The target is an XRE family transcriptional regulator from Deinococcus.

Target sequence: MLIRIARRSVHGYRDRVRKQPDRIYEGRKPQPLGARTGRKNLTGPQLRQARLERQPQWSLEELSQALLRTANIELSESALSKIENGQRSVYDYELQAFAMTLDVSLDWLVNGEHLP

Starting nanobody, numbered sequentially along the chain: QVQLVESGGGLVQAGDSLRLSCAASGRTSSLARMGWFRQAPGKERERVASISILVGKTDYADSVKGRFTISRDNAKRTLYLQMNTLKPEDTAVYYCAASVSRKWSYWGQGTQVTVSS

Structure prediction before any mutation:
Amino acid sequence: MLIRIARRSVHGYRDRVRKQPDRIYEGRKPQPLGARTGRKNLTGPQLRQARLERQPQWSLEELSQALLRTANIELSESALSKIENGQRSVYDYELQAFAMTLDVSLDWLVNGEHLP
Amino acid sequence: QVQLVESGGGLVQAGDSLRLSCAASGRTSSLARMGWFRQAPGKERERVASISILVGKTDYADSVKGRFTISRDNAKRTLYLQMNTLKPEDTAVYYCAASVSRKWSYWGQGTQVTVSS
């Protein structure tokens, strides 16, 4: 349950510093989303659900091609697989592309069935 | 969370036109799609028309293409179905529906449309 700020590149000015046998500086670094669970995104389960609820179901290749056609973004099957499994972060414009391509809401992509 | 109320149904003659309205209230900013479905006695509910909120893409059942038009008033949170050249086969209870996912989770109570010959 530790929240951290992005590491290392915290410094804009050159103050000397750091090398270590052990650890360098550790101010608060950003934690990935889901650091307590290991996930790097909120949307993976919903993305997978929406893809598989197409009739007929879409493969990852079909989703990749649909994203290119509909939203003009390139995401490989491998990248989409990692997103679905929570292993890759997702940019806001990628979330928008998912919503547009799969006809689901941004709120649902982030929150799932527990919409506020 | 989202409530849908249909209006505009009634009894009409074959060849007539009728416009259905669906007022949406509640948390409507999170909707992905809205649509019209219908169910005749003894038959399964079928999709008549739908519209994607974000993209604006419309889709129609083959049986109504060219006769029915779905539209939405962005400011009034109202979905419309303009039904022209009505046929006795269009007789059904018409339902407004909405979704946030791929599943249609919100439904109105329906409005009866009866088309006599």

All structures and binding effects described here are predicted by computation, not measured in a laboratory.

The first candidate mutates R to E at position 102, in the binder's CDR3. Predicted binding worsens sharply. The arginine lies against target A50, E53, R54 and V104, hydrogen-bonds to the backbone of target L102 and forms a salt bridge with target D103. Glutamate yields no reliable pose, plausibly because it brings a negative charge up to the acidic E53 and D103. The starting design remains the current lead.

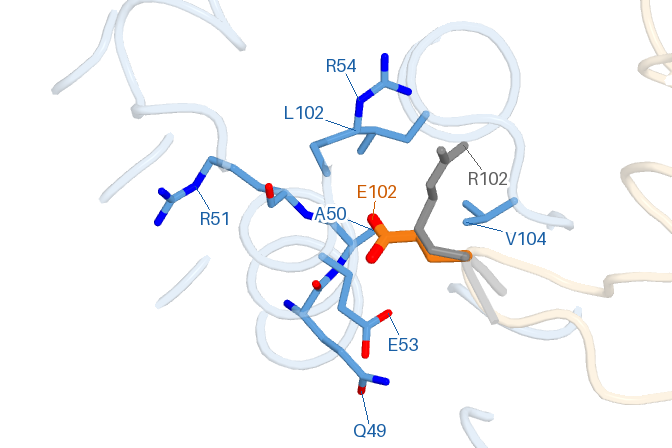
R to E at position 102, overlaid on the earlier pose, with the old side chain gray, the new one orange, and target residues including E53, R54 and L102 blue. These views use one predicted model apiece and draw its polar contacts as dashes; only those that persist from model to model count as bonds in the text.

Next is R to Y at position 27, in CDR1: predicted binding holds steady against the current lead. The arginine forms a salt bridge with target D107, rests on target P116 and hydrogen-bonds to its backbone. Tyrosine only grazes D107, so those interactions seem dispensable in this pose. With no gain, the mutation is not kept.

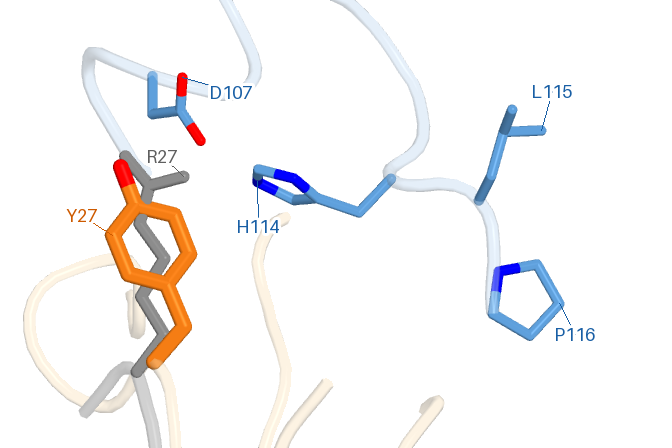
R to Y at position 27, with target D107, L115 and P116.

The candidate with R to A at position 102 has a looser predicted grip than the current lead. Alanine cannot reproduce the arginine's packing, hydrogen bond or salt bridge, and the complex cannot be modelled with confidence. Since no negative charge is added, the arginine itself appears to contribute. It stays.

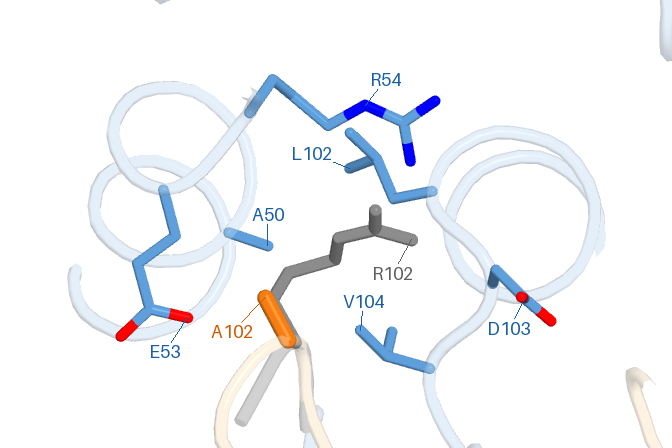
R to A at position 102, with target E53, R54, L102 and D103.

After S to H at position 101, in CDR3, the binder is expected to hold on about as tightly as the current lead. Serine rests on target W108; histidine keeps that contact, packs against target Q49 and hydrogen-bonds to Q49 and target E53. Elsewhere, binder S29 engages target D107 and binder R33 pairs with target D103, but binder S30 and A32 lose packing and binder V100 loses its backbone hydrogen bond to target S105. Gains and losses may cancel, and the lead is unchanged.

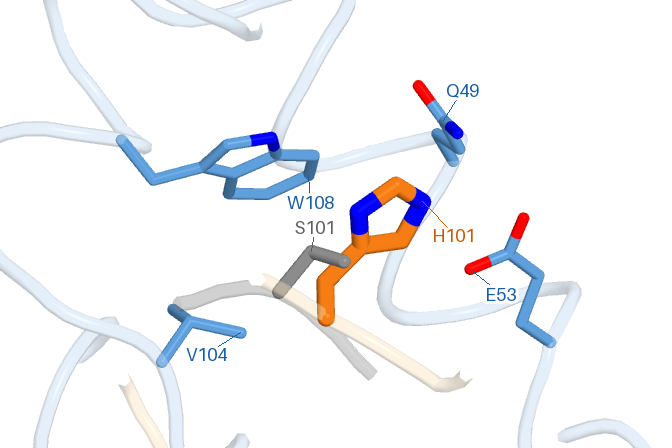
S to H at position 101, with target Q49, E53 and W108.

Mutating L to R at position 54, in CDR2, weakens predicted binding. Leucine sits on target A99 and M100, a nonpolar patch on a helix, whereas the arginine candidate has no dependable pose. A charged group is probably a poor match for that surface, and leucine is retained.

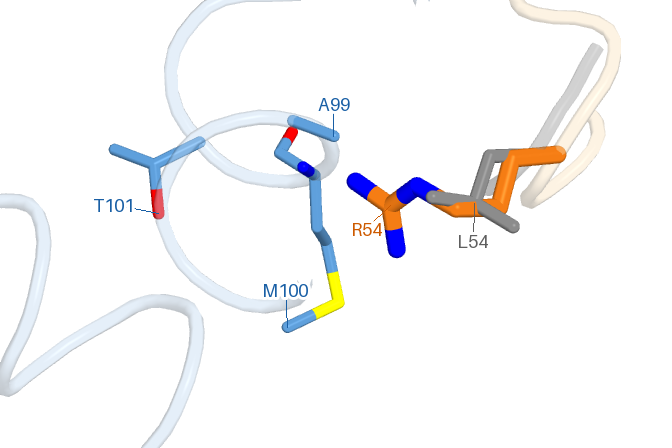
L to R at position 54, overlaid on the earlier pose, with target A99 and M100.

With V to P at position 100, in CDR3, the binder's hold is predicted to tighten. Valine packs against target W108 and makes a backbone hydrogen bond with target S105. Proline, which has no backbone NH, loses that bond but touches both W108 and target E113, and the pose shifts. Binder R27 moves off target P116 to hydrogen-bond with the backbone of target G112 and E113, and binder S29 gains a backbone hydrogen bond to S105, while binder S30 and A32 give up some packing. The new seating, perhaps with a stiffer CDR3, may explain the gain. This candidate becomes the current lead.

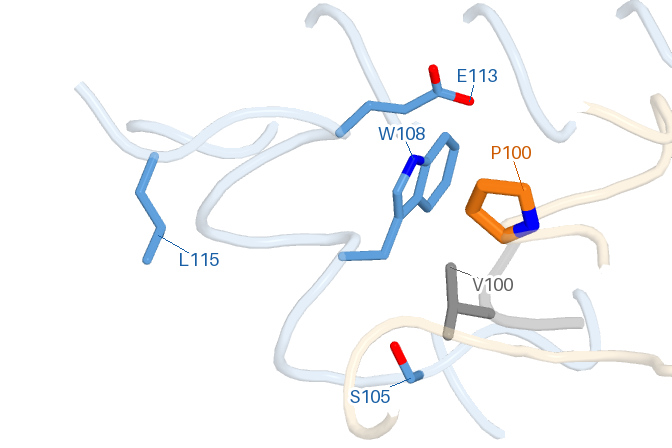
V to P at position 100, with target S105, W108 and E113.

Predicted binding with R to K at position 102 worsens. In the shifted pose, the arginine lies against target E53 and R54, despite the latter's like charge, and its backbone hydrogen-bonds to E53. Lysine keeps the E53 contacts but loses touch with R54. Positive charge alone seems insufficient, and arginine's longer reach and flat guanidinium group may matter. The lysine is dropped.

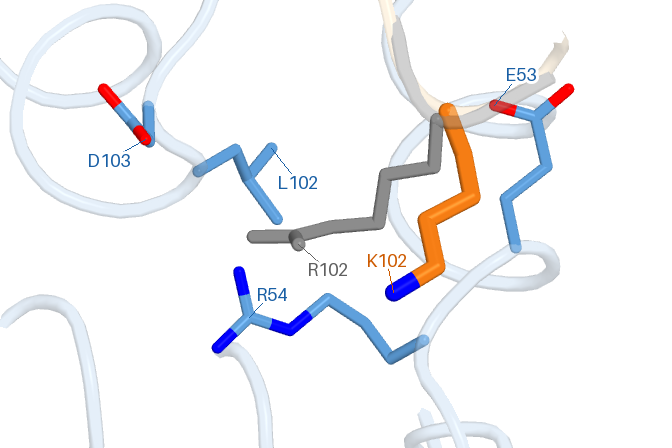
R to K at position 102, with target E53 and R54.

Then comes R to L at position 102: predicted binding falls far below that of the current lead. Leucine preserves the backbone hydrogen bond to target E53 and the packing on E53 and target R54, though binder S29 loses its backbone bond to target S105. These contacts hardly account for so large a drop; the missing positive charge near E53 may contribute. Arginine stays.

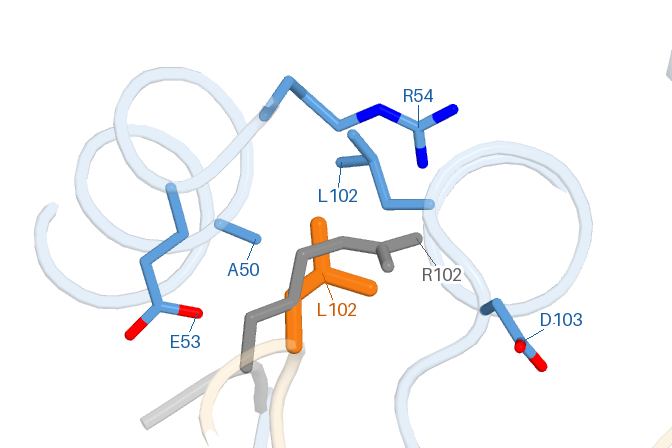
R to L at position 102, with target A50, E53 and R54.

The modelled grip of the candidate with S to A at position 29, in CDR1, is much looser than the current lead's. Serine hydrogen-bonds through its backbone to target S105, and both packs against and hydrogen-bonds to target D107. Alanine lacks only the hydroxyl, yet no trustworthy pose emerges, suggesting that the bond to D107 is an anchor. Serine is kept.

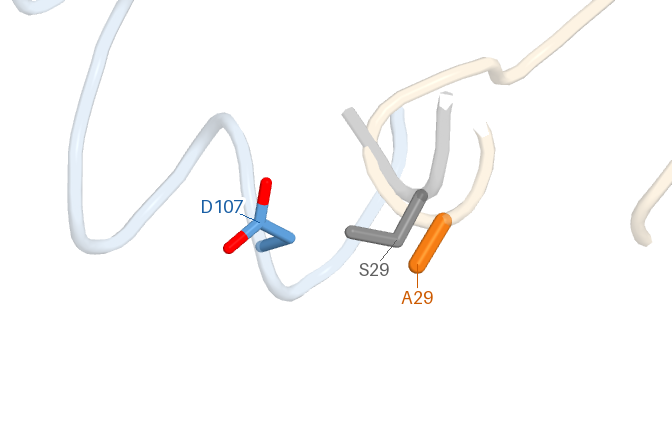
S to A at position 29, with target D107.

After S to N at position 101, the binder is predicted to hold on far more loosely than the current lead. Serine now hydrogen-bonds to target E53 as well as touching target W108, and asparagine keeps only the W108 contact. Binder K103 gains a salt bridge with E53, but binder R27, S29 and R33 lose hydrogen bonds to target E113, S105 and D103, respectively. Histidine reached E53 and was tolerated in the earlier pose, so the trouble may be bonding geometry more than size. The lead stands.

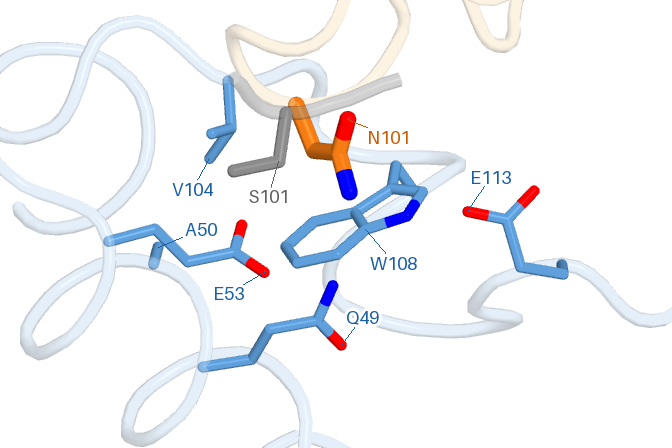
S to N at position 101, with target E53 and W108.

Mutating S to V at position 30, in CDR1, strengthens predicted binding. The backbone hydrogen bond to target S105 survives, and valine adds packing against target W108. Its branched, nonpolar side chain likely covers part of the tryptophan ring that serine leaves open. This candidate, which also carries P100, becomes the current lead.

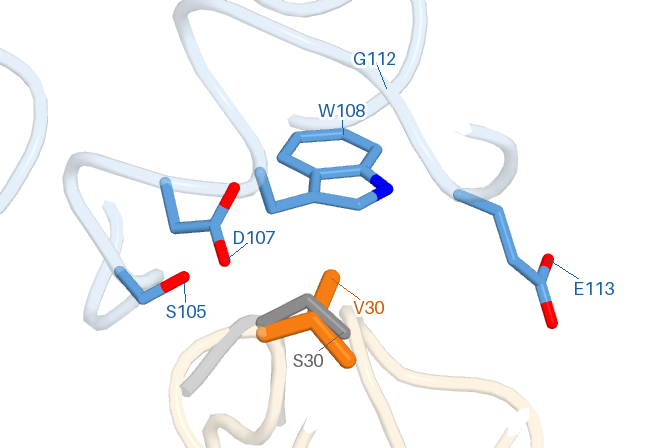
S to V at position 30, with target S105 and W108.

With S to G at position 29, the binder's hold is expected to loosen greatly. The serine's contacts with target S105 and D107 give way to a complex that cannot be placed with any certainty. Glycine, like alanine, has no hydroxyl to offer D107, which supports the idea that this small polar group matters. The mutation is discarded.

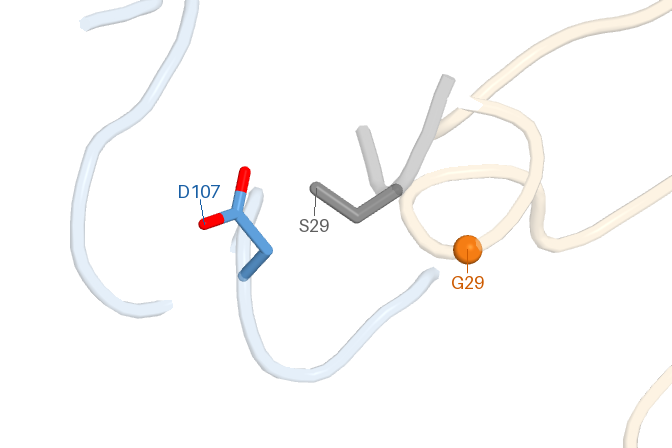
S to G at position 29, with target D107.

Predicted binding with R to E at position 102, now made in the lead carrying V30 and P100, worsens steeply. The arginine contacts target E53 and R54 and hydrogen-bonds to the backbone of target L102. With glutamate the binder adopts a different pose, in which this residue merely brushes target M100. Repulsion from E53 is a plausible cause, and the lead is unchanged.

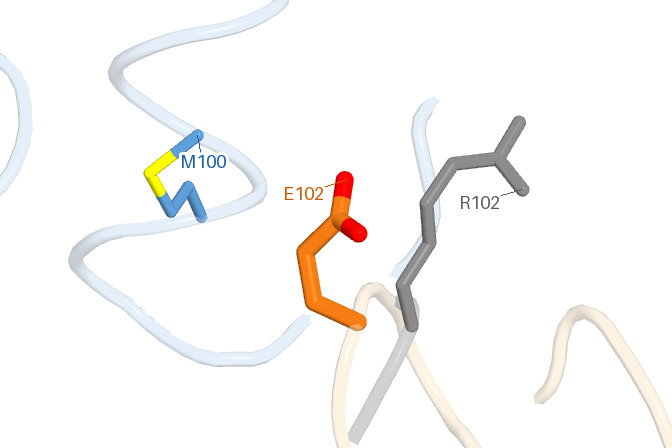
R to E at position 102, with the old binder overlaid on the new pose and target M100 drawn.

The next mutation is R to I at position 27: predicted binding deteriorates severely against the current lead. Here the arginine forms a salt bridge with target D107, hydrogen-bonds to the backbone of target G112 and E113, and rests on target L115. Isoleucine's side chain can make none of those polar interactions, and the pose becomes uncertain. Tyrosine was tolerated before the pose shifted, so the arginine may have grown more important, or isoleucine may simply fit worse. Arginine is retained.

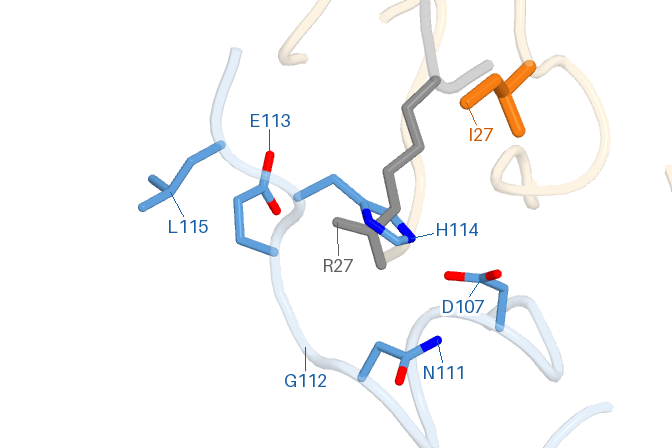
R to I at position 27, with target D107, G112, E113 and L115.

The candidate with V to L at position 55, in CDR2, has a tighter predicted grip than the current lead. Valine scarcely reaches target D103, while the longer leucine packs against it. Binder L54 also gains contact with target A99, and binder Y106 with target E113. The extra reach probably fills space at this edge of the interface. This candidate becomes the current lead.

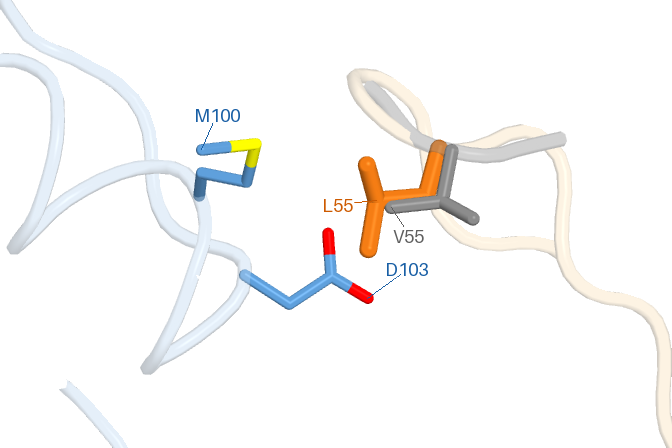
V to L at position 55, with target M100 and D103.

After R to E at position 102 in this new lead, the binder is expected to hold on much more loosely. The arginine's contacts with target E53, R54 and L102 are replaced by no credible pose. Better packing elsewhere apparently cannot offset the charge reversal, and the mutation is rejected.

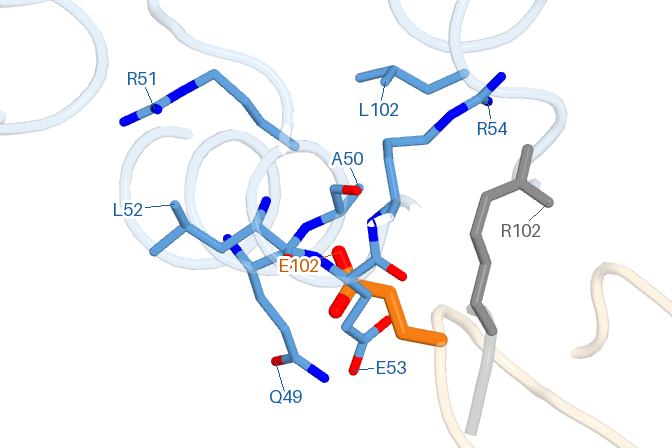
R to E at position 102, overlaid on the earlier pose, with target E53, R54 and L102.

The best design overall carries S to V at position 30, V to L at position 55 and V to P at position 100. It is predicted to bind far better than the starting design, with a confidently modelled interface.

Final sequence: QVQLVESGGGLVQAGDSLRLSCAASGRTSVLARMGWFRQAPGKERERVASISILLGKTDYADSVKGRFTISRDNAKRTLYLQMNTLKPEDTAVYYCAASPSRKWSYWGQGTQVTVSS

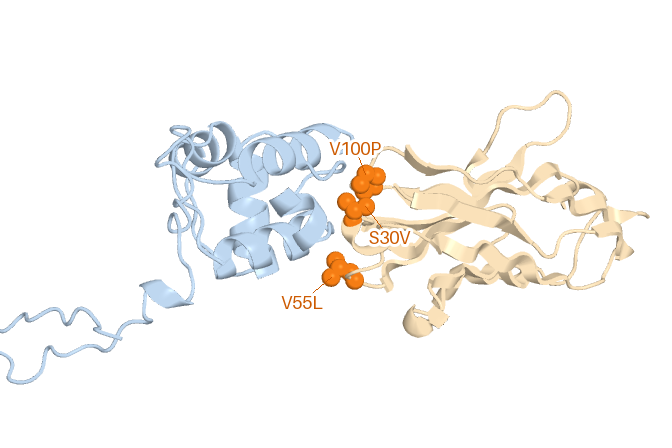
The whole final complex, with the target pale blue, the binder pale orange and the side chains that differ from the start as orange spheres.

For this target, the predictions favor a binder that answers the acidic residues with basic or hydrogen-bonding groups. That means arginine at binder position 102, against target E53 and R54, and in the final pose arginine at 27, reaching target D107 and the G112–E113 backbone. Serines at binder positions 29 and 101 supply hydrogen bonds to target D107 and E53. Binder R33 and S52 engage target D103, and binder Y106 engages target E113, though these positions are not varied.

Around those polar contacts, the predictions favor close nonpolar packing: valine at binder position 30 and proline at 100 on target W108, leucine at 54 on target A99 and M100, and leucine at 55 against target D103. They argue against replacing binder R102, even with lysine, and especially with glutamate or leucine. They also disfavor removing the hydroxyl at binder position 29, or placing isoleucine at 27, arginine at 54 or asparagine at 101.